Designing a minibinder against heat shock protein HslJ

Our target is heat shock protein HslJ from Pseudomonadota, possibly just one domain of it: MMTDAGRLTRWLLIAVPVPGISWAAALSADRAAQRVPLMGQVWVLRDLQNDRVARSRPEAATIAFFKGHVIAGTVSCNSVGGRELTWTAKTSSSGTFSHDASQATIMTVVGCPKVEALRLGGRFWEMMKTASAWSIAGATLTISFSDRTTASLMPAPIGTPHDSRRNGR

The minibinder we start from is: MKLELYFSSRPGDGGDPPSDKIVDSSKTVDVNDNIPEALEVLDKLLEAVDKFGRSEILFDGEWFRVDKDDKEAALAFFLDRLLRR

In silico complex, binder last:
Amino acid sequence: MMTDAGRLTRWLLIAVPVPGISWAAALSADRAAQRVPLMGQVWVLRDLQNDRVARSRPEAATIAFFKGHVIAGTVSCNSVGGRELTWTAKTSSSGTFSHDASQATIMTVVGCPKVEALRLGGRFWEMMKTASAWSIAGATLTISFSDRTTASLMPAPIGTPHDSRRNGR
Amino acid sequence: MKLELYFSSRPGDGGDPPSDKIVDSSKTVDVNDNIPEALEVLDKLLEAVDKFGRSEILFDGEWFRVDKDDKEAALAFFLDRLLRR
Repeated sequence: MMTDAGRLTRWLLIAVPVPGISWAAALSADRAAQRVPLMGQVWVLRDLQNDRVARSRPEAATIAFFKGHVIAGTVSCNSVGGRELTWTAKTSSSGTFSHDASQATIMTVVGCPKVEALRLGGRFWEMMKTASAWSIAGATLTISFSDRTTASLMPAPIGTPHDSRRNGR
Repeated sequence: MKLELYFSSRPGDGGDPPSDKIVDSSKTVDVNDNIPEALEVLDKLLEAVDKFGRSEILFDGEWFRVDKDDKEAALAFFLDRLLRR
């Protein structure tokens, strides 16, 4: 029974129904589209260092955040994980990253057919080695790097065009 | 997609009483094209691995054993498969 003490947004939700909340996934729930939670989402890379090429390559990189400070993600058709990079929340919408150089980042190295997506995702995960902070505004996750550039990510939409034929065959 | 998550507590790991099955604590979660629910199942897998040293998951018809040293790599693998399905 961990309550999030000091959560004023719960009081607002109790007292006033928020018009326009359409519930389908957790993304539009008690935050009334102001902020989505960091966990429970797959975050898809949209912009990297002011380069919007990722918007046409949504498979380039994804990242997800798990309990126990765990991070996992993808680079095109490859997986990224390990214990070198962990996350911490300062608030429900902001926090930091920690880097433990005695731990490893693990990535598969399968040949991916979409070379540009692989290159872009590799660049994102290389920059993640310098990730310092994260913040969420609305549905956008922003990750800040040590060179003062950023990446922006958005949640995968419900009914995202995954290749559902791969699972339904 | 159907996700089934089984938690395994082997004798001597956490003091839980043994069961007639090899799996001492198990939960089955059916997940069909619901990404937030699938991620919650993966969170529970991590908690089980942290608590018991290892756990097992039936993922898309295939069994995987995940131990504490491999949990992050396994998560990345499952995330990739979930997104490519």

Every structure and every effect on binding here comes from a prediction model, so take them as plausible estimates rather than measurements.

We begin with K68E, in a binder loop. We cannot say what Lys68 touches, because the starting design has no reliable placement on the target. This substitution is expected to help, and the variant becomes the current lead. The binder now settles into position, with the backbone of Glu68 hydrogen bonding to the target's Arg83. A negative side chain probably suits that positive neighbor better than lysine does.

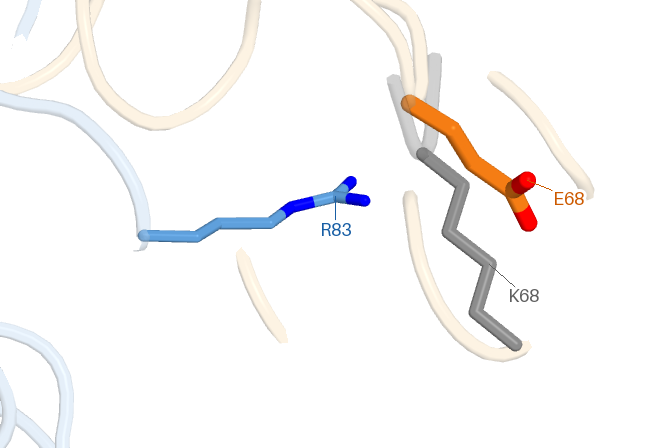
K68E beside the target's Arg83, with the old side chain in gray, the new one in orange and target residues in blue. Dashes in these pictures mark polar contacts in a single prediction; only those that persist from model to model count as bonds in the text.

Next comes E47L/E68G. Glu47, on the binder's first helix, forms a salt bridge with the target's Lys67, and Glu68 makes the backbone bond we just saw. The result is a predicted loss, and the binder's position becomes uncertain again. Both substitutions remove a negative charge near a positive target residue, and glycine may also loosen the loop, so either could be responsible.

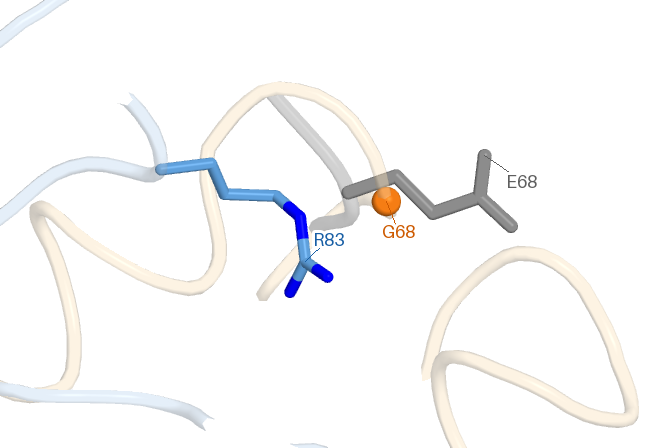
E68G, shown with the target's Arg83.

E40L changes a first-helix glutamate that has no consistent contact with the target. It is expected to hurt, and no dependable binding arrangement emerges. The contacts do not explain this one.

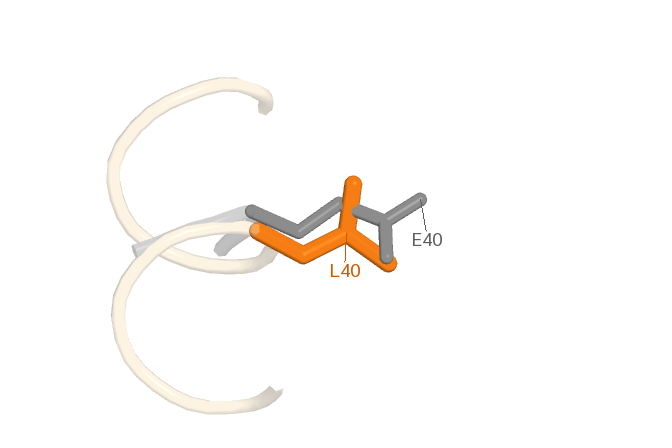
E40L laid onto the lead's pose, with no target residue close enough to draw.

Now consider K44D/A73F. Lys44, on the first helix, makes no lasting contact, while Ala73, on the second, rests against the target's Ile106. The prediction is essentially unchanged, so we keep the current lead. Asp44 grazes the target's Lys67, Phe73 spreads across its Ser79, Ile106, Met107 and Thr108, and the binder's Glu72 reaches the target's Val70. There seems to be room for a ring at 73, but touching more surface does not guarantee a gain.

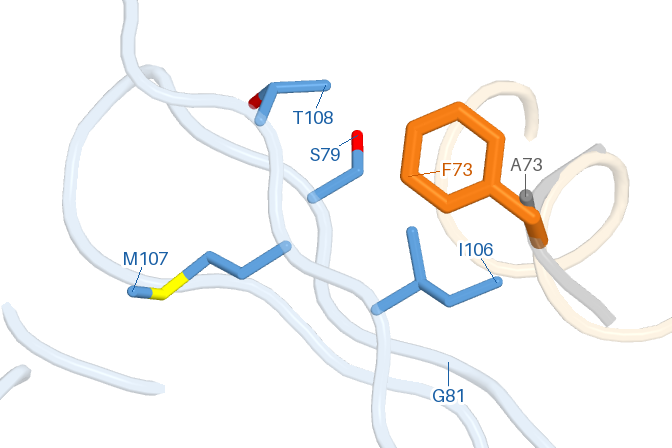
A73F among the target's Ser79, Gly81, Ile106, Met107 and Thr108.

E72R/A76I alters the second helix. Glu72 lies against the target's Gly82 and Arg83, forming a salt bridge with the arginine, and Ala76 sits on the target's Ser79 and Val80. Here we get a predicted loss, with no trustworthy placement. Arginine at 72 would face a like charge, and isoleucine may crowd the strand opposite 76, but we cannot separate those effects.

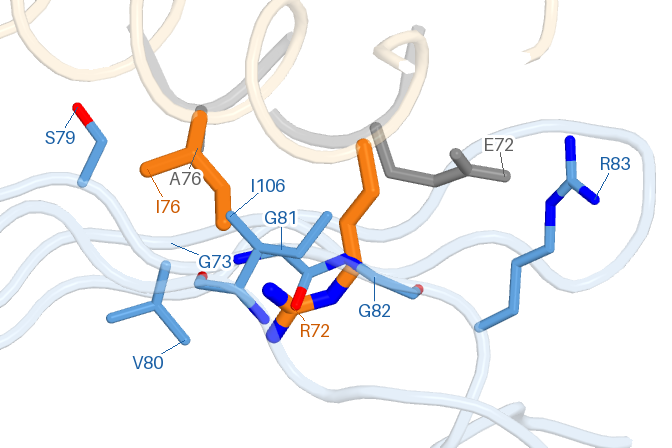
E72R/A76I laid onto the lead's pose, near target residues including Ser79, Val80, Gly82 and Arg83.

E72G takes that same glutamate, the partner of the target's Arg83, and changes it alone. Removing the side chain is expected to hurt, and the model cannot place the binder with confidence. The lost salt bridge and packing are a likely cause, although glycine also tends to destabilize helices.

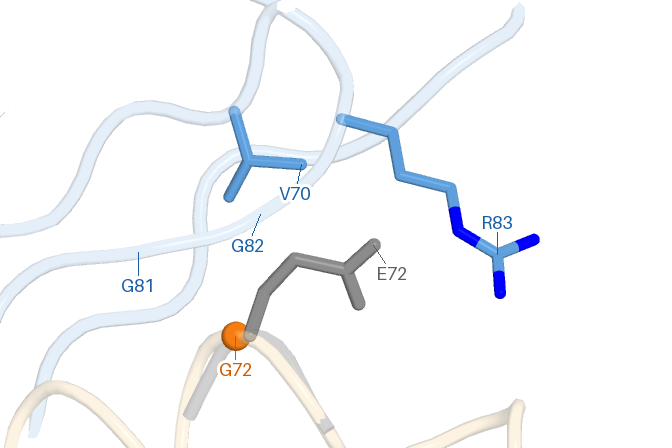
E72G laid onto the lead's pose, with the target's Val70, Gly81, Gly82 and Arg83.

In A73V/A76K, we replace the binder alanines that touch the target's Ile106 and its Ser79 and Val80, respectively. The predicted loss is large, and the docking is unresolved. Phenylalanine was tolerated at 73, so size alone there is an unlikely explanation. A long, charged lysine may not fit at 76, though valine's poor helix propensity could also contribute.

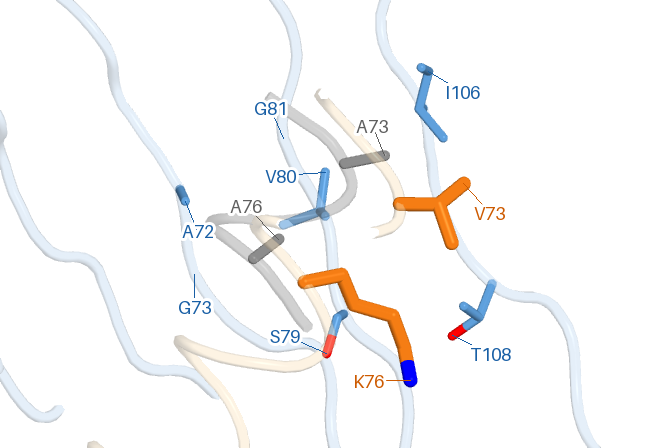
A73V/A76K with nearby target residues, including Ser79, Val80 and Ile106.

Further along the second helix is L75Y, where the leucine nestles against the target's Phe66 and Ala72. This is expected to hurt badly, and it leaves no convincing complex. Tyrosine's rigid ring and polar hydroxyl are probably hard to accommodate on this hydrophobic patch.

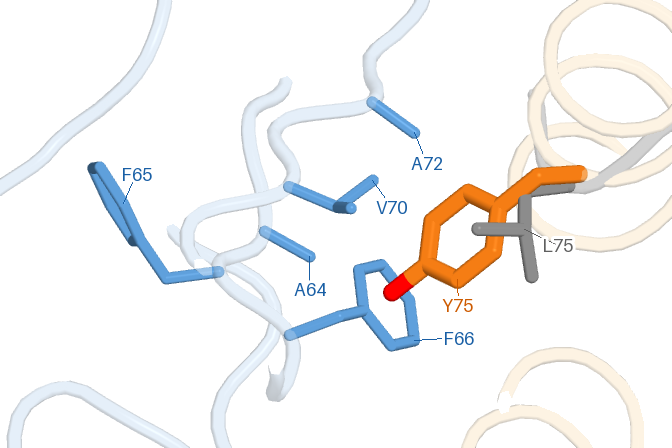
L75Y laid onto the lead's pose, with the target's Ala64, Phe65, Phe66, Val70 and Ala72.

We return to the first helix with L42N/E47D. Leu42 also leans on the target's Phe66, and Glu47 pairs with its Lys67. Together the substitutions give a large predicted loss and an uncertain placement. Asparagine puts a polar group against an aromatic ring, while aspartate keeps the charge but may fall short of the lysine. Either could matter.

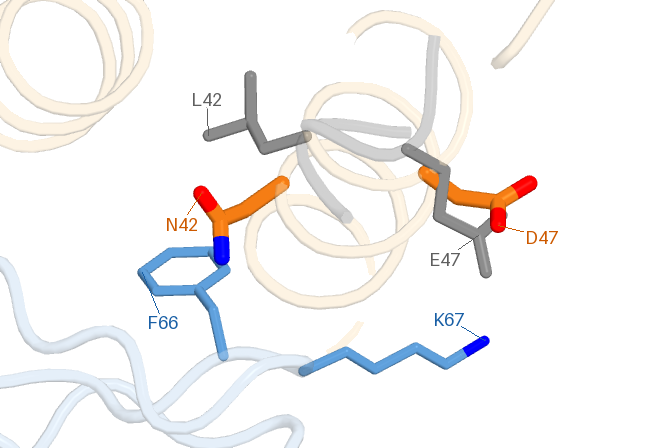
L42N/E47D laid onto the lead's pose, beside the target's Phe66 and Lys67.

On the same helix we have L39F/D43S. Leu39 covers the target's Gly40, Gln41, Val42 and Phe66. Asp43 lies against the target's Phe66 and Lys67 and hydrogen bonds to that lysine's backbone. The pair is expected to hurt, and the binder has no well-defined position. Phenylalanine may be too bulky for the leucine's site, or serine too short to do the aspartate's job.

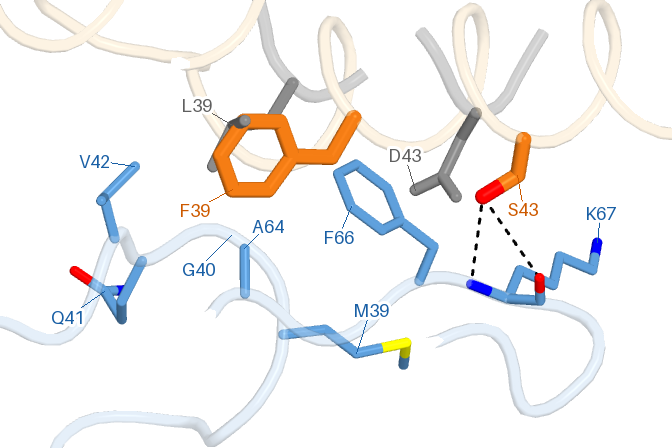
L39F/D43S with target residues including Gly40, Gln41, Val42, Phe66 and Lys67.

D43I changes only that aspartate, with its bond to the backbone of the target's Lys67. We see a large predicted loss, again without a reliable arrangement. Isoleucine's side chain cannot hydrogen bond, which suggests that this position needs a polar partner for the target backbone despite the aromatic ring next door.

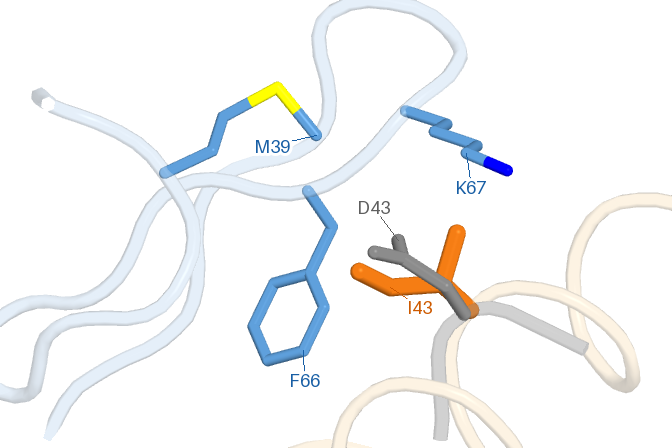
D43I laid onto the lead's pose, near the target's Met39, Phe66 and Lys67.

R85H takes us to the binder's C-terminus, where the arginine only brushes the target's Arg165. It makes no appreciable difference to the prediction, and the current lead stays. His85 finds no persistent partner, so this end probably contributes little in the present arrangement.

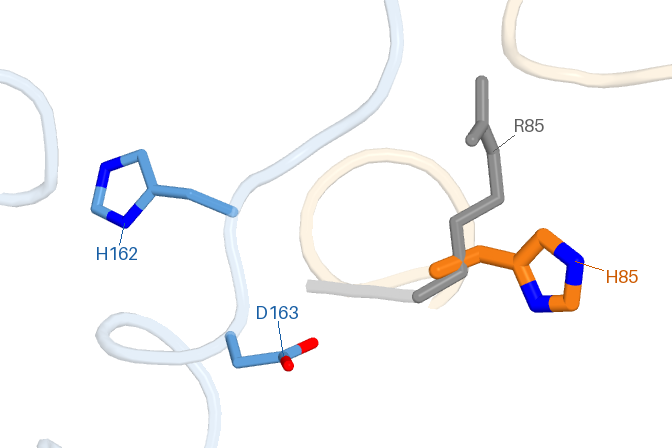
R85H, shown with the target's His162 and Asp163.

Then there is L46K/R84Y. Leu46, on the first helix, sits against the target's Phe66 and Val70, and Arg84, in the binder's tail, rests on the target's Cys77. This variant is expected to hurt substantially, and its placement is unclear. Burying a charge on a hydrophobic patch would be costly, although the tyrosine may share the blame.

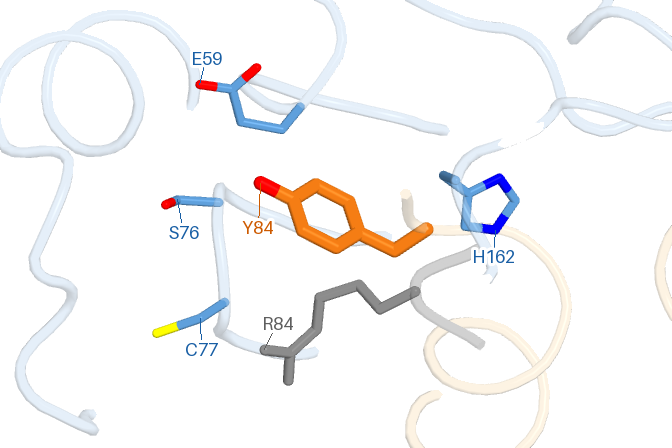
R84Y laid onto the lead's pose, with the target's Glu59, Ser76, Cys77 and His162.

L46E/K71Y gives that leucine over the target's Phe66 and Val70 a negative replacement, and changes the binder's Lys71, which sits near the like-charged target Arg83. The outcome is a large predicted loss, with no settled complex. Any relief of repulsion at 71 is apparently not enough. Both charges have now fared badly at 46, consistent with a need for a hydrophobic residue, though neither was tested alone.

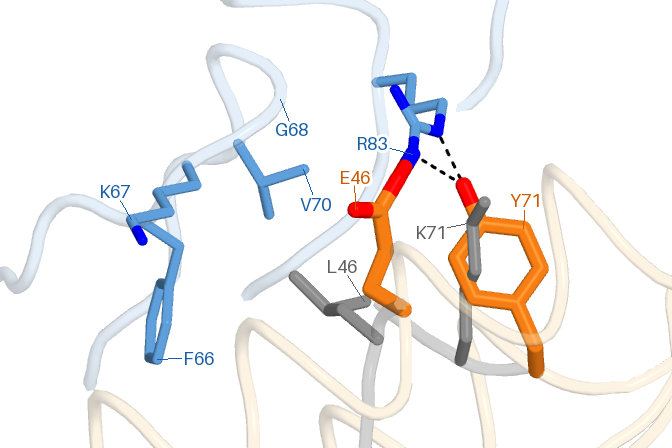
L46E/K71Y among the target's Phe66, Lys67, Gly68, Val70 and Arg83.

K44D/L75I revisits the binder's Lys44, which has no regular partner, and Leu75, which touches the target's Phe66 and Ala72. This brings a large predicted gain, and the variant becomes the current lead. The binder shifts on the target. Ile75 keeps the contact with Phe66 but not Ala72, Asp44 skims the target's Lys67, and the binder's Glu72 picks up the target's Val70. Isoleucine may allow a better seating where tyrosine did not, and aspartate may complement the nearby lysine. K44D brought no gain alongside A73F, which hints at Ile75, but neither substitution is isolated.

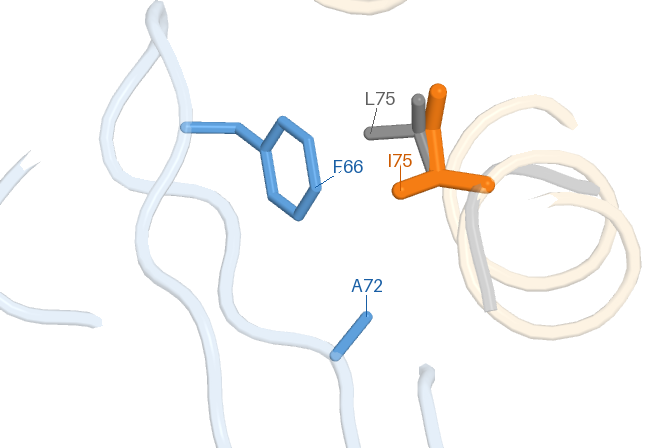
L75I with the target's Phe66 and Ala72, the old binder laid onto the new pose.

On this background we try I35K/E72G. Ile35, on the first helix, touches the target's Ile158, while Glu72 lies against its Val70, Gly82 and Arg83 and keeps the salt bridge. The combination is expected to hurt a great deal. Lys35 has no stable contact, and Gly72 makes only a backbone hydrogen bond to the target's Gly82. The binder's Lys71 and Ile75 reach the target's Val70, but its Ala73, Ala76 and Leu79 lose their packing on the target's Ile106, Val80 and Gly73, respectively. Since E72G alone was a predicted loss earlier, it probably contributes here too.

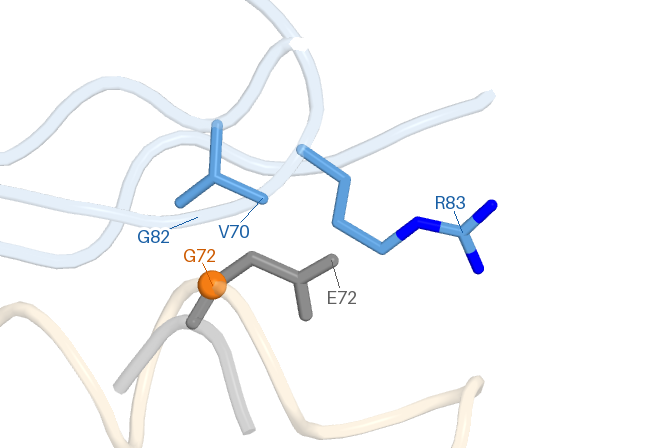
E72G beside the target's Val70, Gly82 and Arg83.

P36A/D80N changes both helices. The binder's Pro36 lightly touches the target's Gly40 and Ile158, and Asp80 sits against the target's Thr74 and Ser79. The result is a predicted gain, so both substitutions join the current lead. Ala36 just grazes Gly40. Asn80 stays on Thr74 and hydrogen bonds to the target's Ser79 and the backbone of its Cys77, while the backbone of the binder's Ala76 also bonds to Ser79. In exchange, the binder's Glu68 loses a salt bridge it had with the target's Arg83, and its Ala73 and Ala76 come away from the target's Ile106 and Val80. Asparagine can donate hydrogen bonds as well as accept them, a plausible advantage over aspartate, though Ala36 may also contribute.

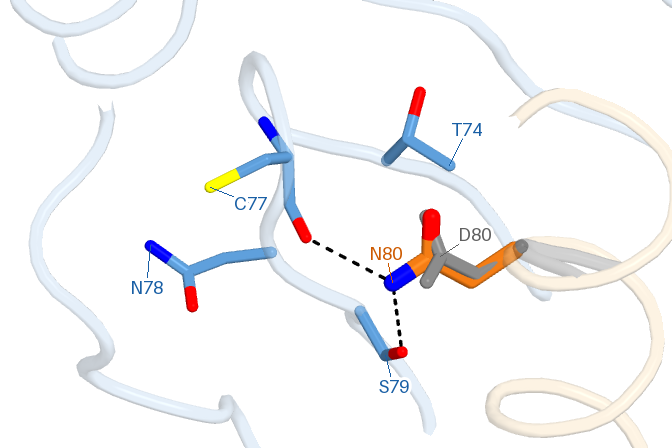
D80N with the target's Thr74, Cys77, Asn78 and Ser79.

That variant is the best design overall. It carries P36A/K44D/K68E/L75I/D80N, its interface is modelled with confidence, and it represents a large predicted gain over the start.

Its sequence is: MKLELYFSSRPGDGGDPPSDKIVDSSKTVDVNDNIAEALEVLDDLLEAVDKFGRSEILFDGEWFRVDEDDKEAAIAFFLNRLLRR

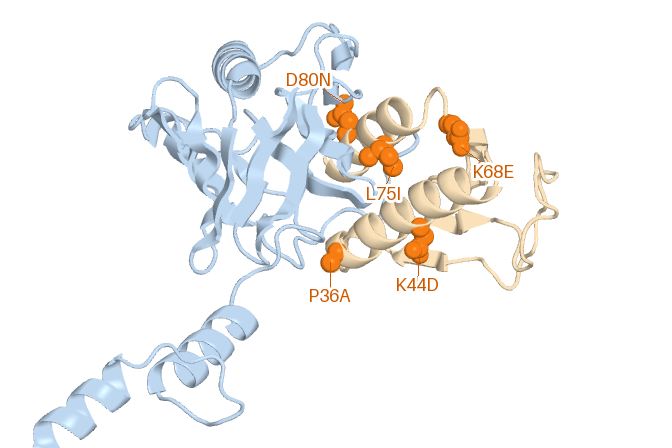
The whole final complex, with the target in pale blue, the binder in pale orange and side chains that differ from the start as orange spheres.

So what does HslJ want from a binder? The predictions favor aliphatic side chains around the target's Phe66, supplied by the binder's Leu39, Leu42, Leu46 and Ile75. The binder's Leu79 extends that packing to the target's Ala72 and Gly73, and Leu83 to its Val42 and Thr62. Around this patch, they favor acidic residues facing the target's positive charges: Asp43 and Glu47 at Lys67, and Glu68 and Glu72 at Arg83. Along the target's Thr74 to Ser79 stretch, the favored design offers a small Ala76 and a hydrogen-bonding Asn80. Its tail rests Arg84 on the target's Cys77 and pairs Arg85 with the target's Asp163, although position 85 seemed forgiving when tested.

The clearest things to avoid, each a predicted loss on its own, are tyrosine at binder position 75, isoleucine at 43, glycine at 72 and, for reasons we cannot see, leucine at 40. With less certainty, because they came in pairs, the predictions also argue against polar or charged residues at 42 and 46, a ring at 39, a positive charge at 72 and larger side chains at 76.